A binder for this site on a DUF4145 domain-containing protein from Eubacteriales faced a mixed chemical problem. The surface, formed by helices, a strand and connecting loops, set acidic side chains beside aromatic and aliphatic ones. Covering the nonpolar parts meant approaching charged groups that are costly to strip of water.

Target sequence: MTHYLDRIWLYSEFYGEHLRISVQLHEDGNSYAAFLLLFNILELLCKSLKESDDGNVVSDIKWMLDNALITPEEEAFLNGQDGIRKIRNIMTHRNLYEYCFEDDGIVYSFANSETWDIAYANYAPHIIEIMYNAIVNKG

Starting binder, a 115-residue nanobody: EVQLVESGGGLVQAGESLRLSCAASGSSYRPAVMGWYRQPPGKQREGVAAIGTRGNGQYAESVKGRFAISKANAKNTVYLQMNSLRPEDTAVYYCKVTIRLETYWGQGTQVTVSS

This is the structural model for those sequences.
């Protein structure tokens, strides 16, 4: 994990620093806030790599796939309807009390703050890895 | 290097109780997430219980009301109290911890519940 964060920091000190802050928020038990910051940095990184403010995060991730910055599997992970995209939409547009996260047969309510600990631990490592891969592939 | 030491498994009769323990060592950081998983004979591994930074347990439906997850932060240790055990609870039980976004698995401990 540390080497991914260090490489992202070399690309942008601001993004790298704030990803480290996101990880620290999670370690301190503030995982909802950690996830908000993580998604915000992901969106900003997409705009930075694209060098354009046009589009939304879904289309920007597709642009990264179309330009070989990420793989089809990585795009599906970020844009899939039942994963990260669902979590992003719930955080911005939905009533948390109506939604659950399922992992390995355990169902967690998003209204429970501990759900965010588990969701962050499950998803954040691969999101950060994809950000690293996109930066390296951009050159 | 992080090491997980599991203990507390064994052979018991239906209706009895067991307490599993899993201690994480080799890191100066506390685990943010700890959990218990099990693999029944001939089946895929499944989640049993998980606990986060607030200390509140979440459970698979099949174990709610019978199992209790807890942790001791000072010892980096997670526990699973398993009450009213049933033959279908027979499985290899694994602990899983996440430290600094790295995931570690225990070696597994056998729990066998006879009728």
């Amino acid at each position: 994990m540390t080497h991914y964060l260090d490489r992202i920091w070399l690309y942008s000190e601001f993004y790298g620093e704030h990803l480290r802050i996101s990880v620290q928020l999670h370690e301190d038990g503030n995982s909802y806030a950690a996830f908000l910051l993580l998604f915000n940095i992901l969106e900003l990184l997409c705009k930075s790599l694209k060098e354009s403010d046009d589009g939304n995060v879904v289309s920007d991730i597709k642009w990264m796939l179309d330009n070989a910055l990420i793989t089809p599997e990585e795009e599906a992970f970020l844009n899939g309807q039942d994963g990260i995209r669902k979590i992003r939409n719930i955080m911005t547009h939905r009533n948390l009390y109506e939604y659950c996260f399922e992992d390995d047969g355990i169902v967690y309510s998003f209204a429970n703050s501990e759900t965010w600990d588990i969701a962050y631990a499950n998803y954040a490592p691969h999101i950060i890895e994809i950000m690293y891969n996109a930066i390296v592939n951009k050159g | 290097e992080v090491q997980l030491v599991e203990s507390g498994g064994g052979l018991v009769q239906a209706g009895e109780s067991l307490r599993l323990s899993c201690a994480a060592s080799g890191s100066s950081y506390r685990p943010a997430v700890m959990g218990w998983y099990r693999q029944p004979p001939g089946k895929q591994r499944e989640g049993v219980a998980a606990i986060g930074t607030r200390g509140n347990g979440q459970y698979a439906e099949s174990v709610k009301g019978r199992f209790a997850i807890s942790k001791a932060n000072a010892k980096n240790t997670v526990y699973l109290q398993m009450n009213s055990l049933r033959p279908e609870d027979t499985a290899v039980y694994y602990c899983k911890v996440t430290i600094r976004l790295e995931t570690y698995w225990g070696q597994g401990t056998q729990v066998t519940v006879s009728s």

Residues were numbered sequentially along each chain, without an antibody numbering scheme. All structures and binding outcomes here were computed, and none was measured. Each variant was made from the best design up to that point, called the parent sequence, and compared with it.

The first variant carried L101->I in CDR3, where leucine lay against target M1, V23, Y120 and P125. The predicted effect on binding was neutral. Isoleucine kept these neighbors except P125, and binder E102 gained packing against target M1. This hydrophobic patch apparently accepted either isomer, and the parent sequence was retained.

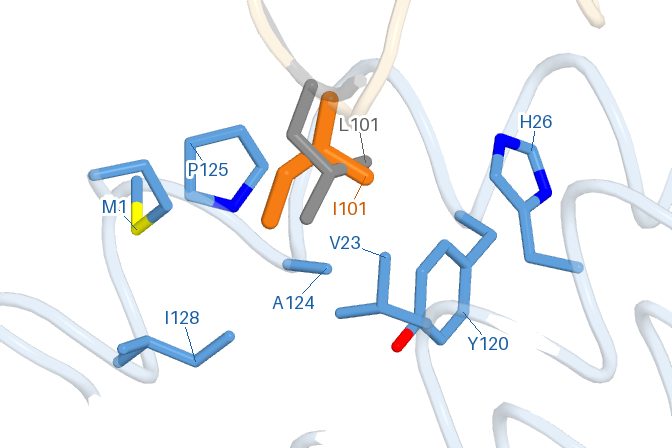
L101->I is shown near target M1, V23, Y120 and P125, with the old side chain gray, the new one orange and target residues blue. Each close-up shows one of several predicted models, with close polar atoms joined by dashes; the description keeps to bonds found in a majority of the models.

G52->E altered a CDR2 glycine whose backbone hydrogen-bonded to target E114. The predicted effect was much weaker binding. The variant could not be placed reliably on the target and was dropped. A plausible reason was that glutamate brought bulk and negative charge close to the acidic target residues E114 and D117.

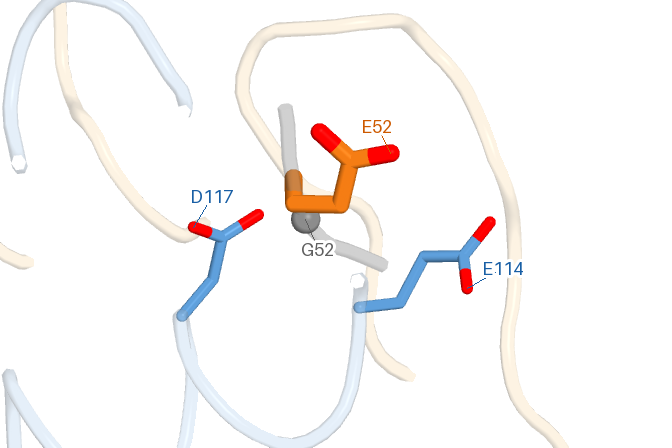
G52->E is shown with target E114 and D117.

In CDR1, A32->S replaced an alanine resting against target H26. This variant was expected to bind more tightly than the parent sequence. Serine preserved the packing and added a hydrogen bond to the histidine, while binder R54 gained one to target S113. A hydroxyl probably suited this spot because it offered the imidazole ring a partner with little added bulk. The variant became the parent sequence.

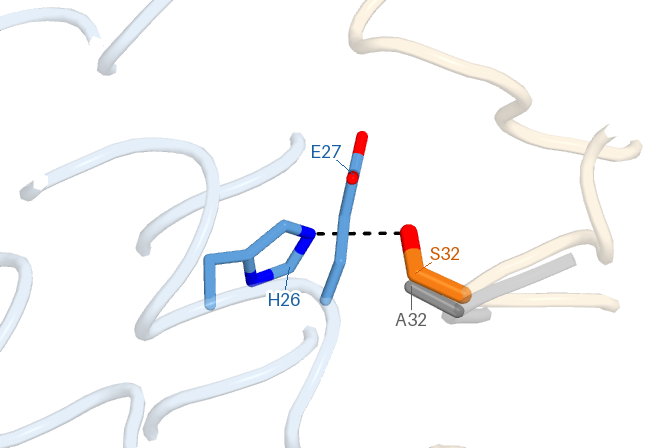
A32->S is shown beside target H26 and E27.

R54->F + T98->I changed two loops. In CDR2, R54 had packed against target S113 and hydrogen-bonded to it and to the G29 backbone, while its own backbone bonded to target E114. In CDR3, T98 had touched target A121. Predicted binding strength was lower than for the parent sequence. Phenylalanine lay against target S113 and E114 and kept the backbone bond, but lost the bonds to G29 and S113. I98 still met target A121, while binder V33 lost that contact and L101 gained target P125. Lost hydrogen bonds or crowding near A121 could have been responsible, and neither substitution was kept.

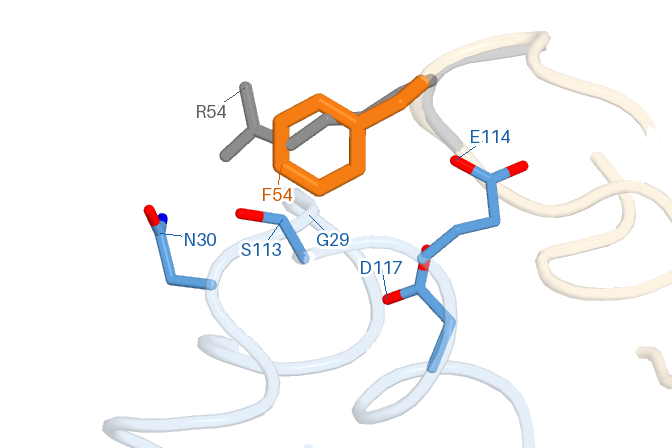
R54->F is shown with target G29, S113, E114 and D117.

R54->K changed only that arginine, with its links to target G29, S113 and E114. In the prediction, it seemed to leave binding unchanged. Lysine kept the bonds to G29 and E114 and packed against E114, but gave up S113. The S113 bond therefore looked dispensable, and the parent sequence stayed.

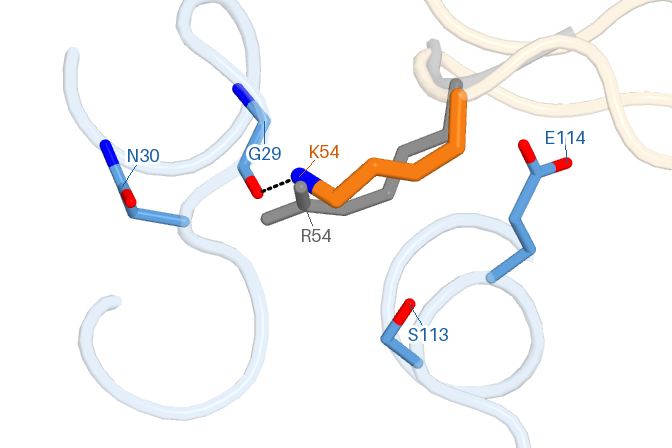
R54->K is shown with target G29, S113 and E114.

G55->S replaced another CDR2 glycine that bonded to target E114 through its backbone. The computed result was no appreciable effect. Serine made the same bond, although binder R54 lost its hydrogen bond to target S113. There appeared to be room for a small side chain but nothing to gain from this one, so glycine remained.

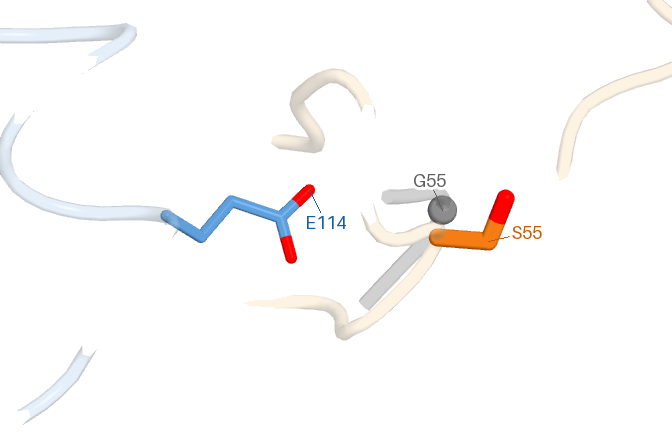
G55->S is shown beside target E114.

R54->W + Q58->F introduced two aromatic rings into CDR2, replacing the arginine beside target G29, S113 and E114 and a glutamine that leaned on target Y108. The predicted effect was stronger binding. W54 packed against target S113 and E114 and retained the hydrogen bonds to G29 and E114. F58 kept target Y108 and also reached N112 and E114. Both rings probably covered more surface, and tryptophan, unlike phenylalanine, has a ring NH that can donate a hydrogen bond. Their separate contributions were unresolved, and both entered the parent sequence.

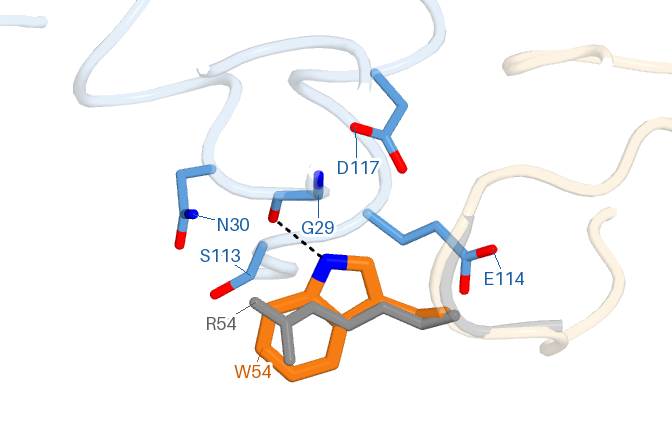
R54->W is shown with target G29, S113, E114 and D117.

T53->I + L101->W came next. In CDR2, T53 had touched target G29 and D117, bonding to D117 through its side chain and to E114 and D117 through its backbone. L101 had rested on target M1, V23 and Y120. The variant was expected to bind far less tightly than the parent sequence. The binder shifted position. I53 gained target H26 but kept only the backbone bond to D117 among its hydrogen bonds, and W101 traded target Y120 for L5 and P125. Binder G52 lost its bond to target E114, and W54 and T98 lost packing against target S113 and A121, respectively. The missing hydroxyl, the bulky indole or both may have unsettled the interface, and the pair was discarded.

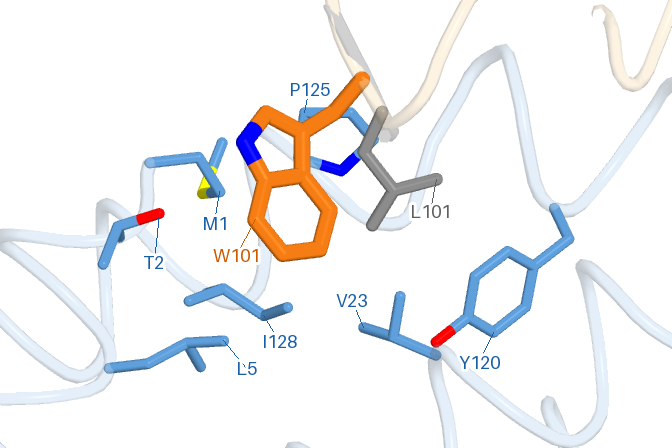
L101->W is shown among target M1, L5, V23, Y120 and P125.

F58->W enlarged the ring lying against target Y108, N112 and E114. Predicted binding strength fell far below that of the parent sequence. No dependable bound arrangement emerged, suggesting that a space able to hold glutamine or phenylalanine could not accommodate an indole. F58 was retained.

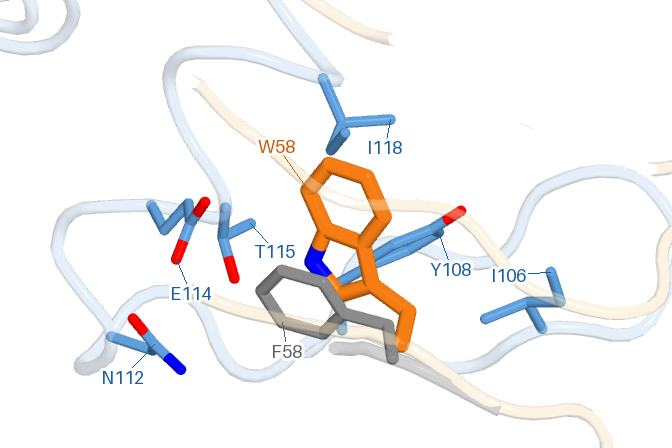
F58->W is overlaid on the parent sequence's pose, near target Y108, N112, E114 and T115.

A50->G removed a CDR2 methyl group that touched target Y108. In the prediction, this hurt binding severely. Glycine lost the tyrosine and only grazed target I106. The methyl may have filled a small gap, and glycine may also have loosened the binder's backbone. Alanine stayed.

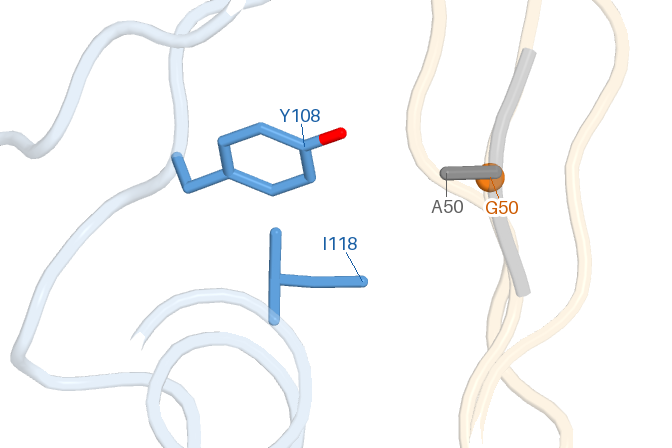
A50->G is shown with target Y108 and I118.

V33->A + Y59->L trimmed a CDR1 valine packed against target D117, I118 and A121, and replaced a CDR2 tyrosine that only brushed target I106. The computed effect was unfavorable. A33 scarcely reached the valine's former partners, while L59 remained marginal. New contacts from binder A50, F58 and L101 to target I118, T115 and P125, respectively, did not compensate. Lost valine packing was the more evident explanation, though it was not tested alone. The parent sequence was unchanged.

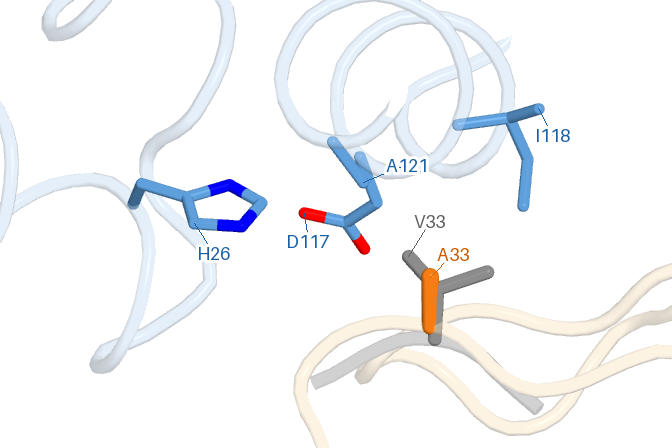
V33->A is shown facing target D117, I118 and A121.

E102->I replaced a CDR3 glutamate that hydrogen-bonded to the backbone of target M1. The modelled effect was weaker binding. Isoleucine made no lasting contact with the target, and binder W54 lost its packing against target S113. A hydrocarbon side chain could not replace the polar link to the target's N-terminus, which probably explained the decline. E102 was kept.

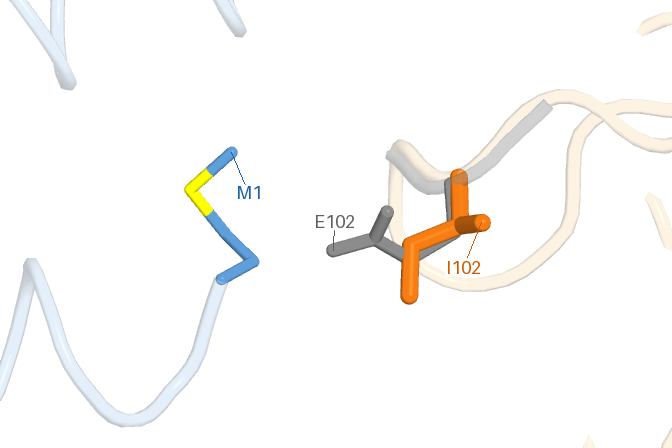
E102->I is shown near target M1.

T98->V exchanged a hydroxyl for a methyl on the CDR3 residue touching target A121. This variant was expected to bind more tightly than the parent sequence. Valine kept that contact, and binder N56 gained a further hydrogen bond to target E114. A nonpolar group of threonine's size plausibly matched the alanine better, while the larger isoleucine had been tried only in a pair. The variant became the parent sequence.

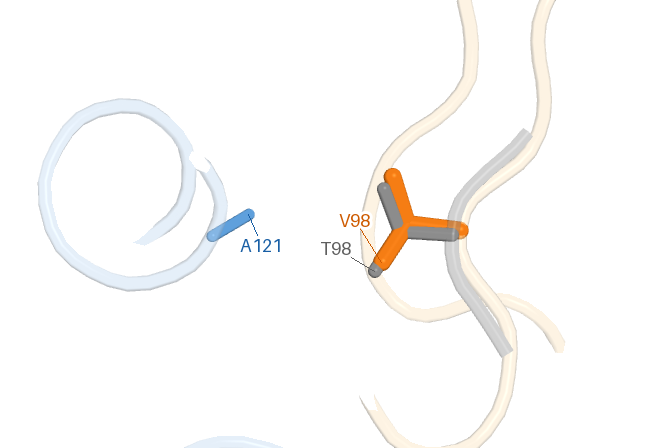
T98->V is shown beside target A121.

G52->E was then tested in this newer background, where the glycine backbone still bonded to target E114. Predicted binding strength was far lower than for the parent sequence. Again no credible complex was obtained, consistent with crowding or charge repulsion that the intervening substitutions had not relieved. Glycine remained.

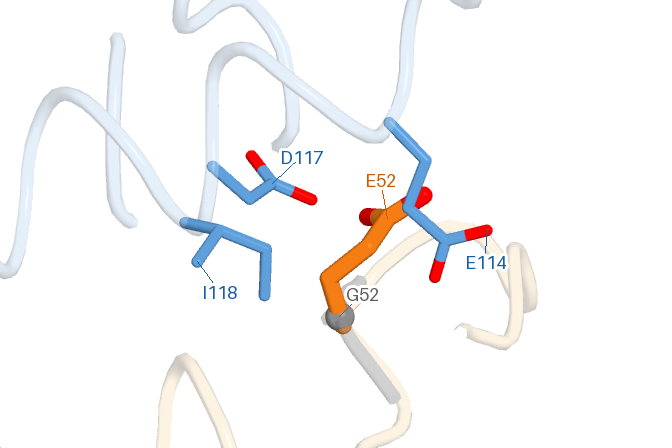
G52->E is overlaid on the parent sequence's pose, near target E114, D117 and I118.

I51->D + T53->I altered two CDR2 residues. I51 had only light contact with target E114 and I118, whereas T53 touched target G29 and packed against and hydrogen-bonded to D117. The pair was predicted to hurt binding badly. Its placement on the target was too uncertain to yield contacts. Aspartate could have disturbed the nanobody's own packing or repelled the acidic surface, and isoleucine removed the hydroxyl serving target D117. Neither cause was isolated, and the pair was dropped.

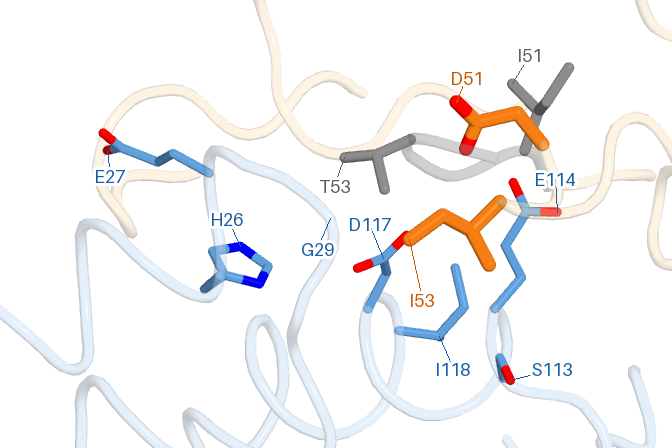
I51->D + T53->I is overlaid on the parent sequence's pose, near target G29, E114, D117 and I118.

The best design overall carried A32->S + R54->W + Q58->F + T98->V. It had a confidently modelled interface and was predicted to bind far more strongly than the starting nanobody.

Final sequence: EVQLVESGGGLVQAGESLRLSCAASGSSYRPSVMGWYRQPPGKQREGVAAIGTWGNGFYAESVKGRFAISKANAKNTVYLQMNSLRPEDTAVYYCKVVIRLETYWGQGTQVTVSS

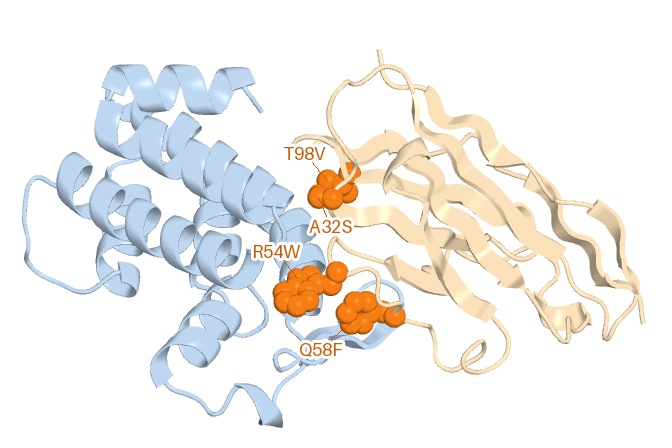
The whole final complex is shown with the target pale blue, the binder pale orange and the side chains that differ from the start as orange spheres.

For this target, the predictions favored a CDR2 loop pressed against target E114 and D117, with hydrogen bonds from the backbone of binder residues 52 to 56 and the side chains of T53 and N56. They favored keeping G52 and A50, with the pairing of W54 and F58 alongside. Elsewhere they favored a small hydroxyl at binder position 32 for target H26, valines at 33 and 98 around target A121, leucine or isoleucine at 101 for the hydrophobic patch, and E102 for the target M1 backbone. Binder R100 formed a salt bridge with target E27, and framework Y37 and G47 met target D104, but these positions were never varied. The predictions argued against glutamate at 52, tryptophan at 58, glycine at 50 and isoleucine at 102. With less certainty, because these came only in pairs, they also discouraged aspartate at 51, isoleucine at 53 or 98, phenylalanine at 54, tryptophan at 101 and alanine at 33.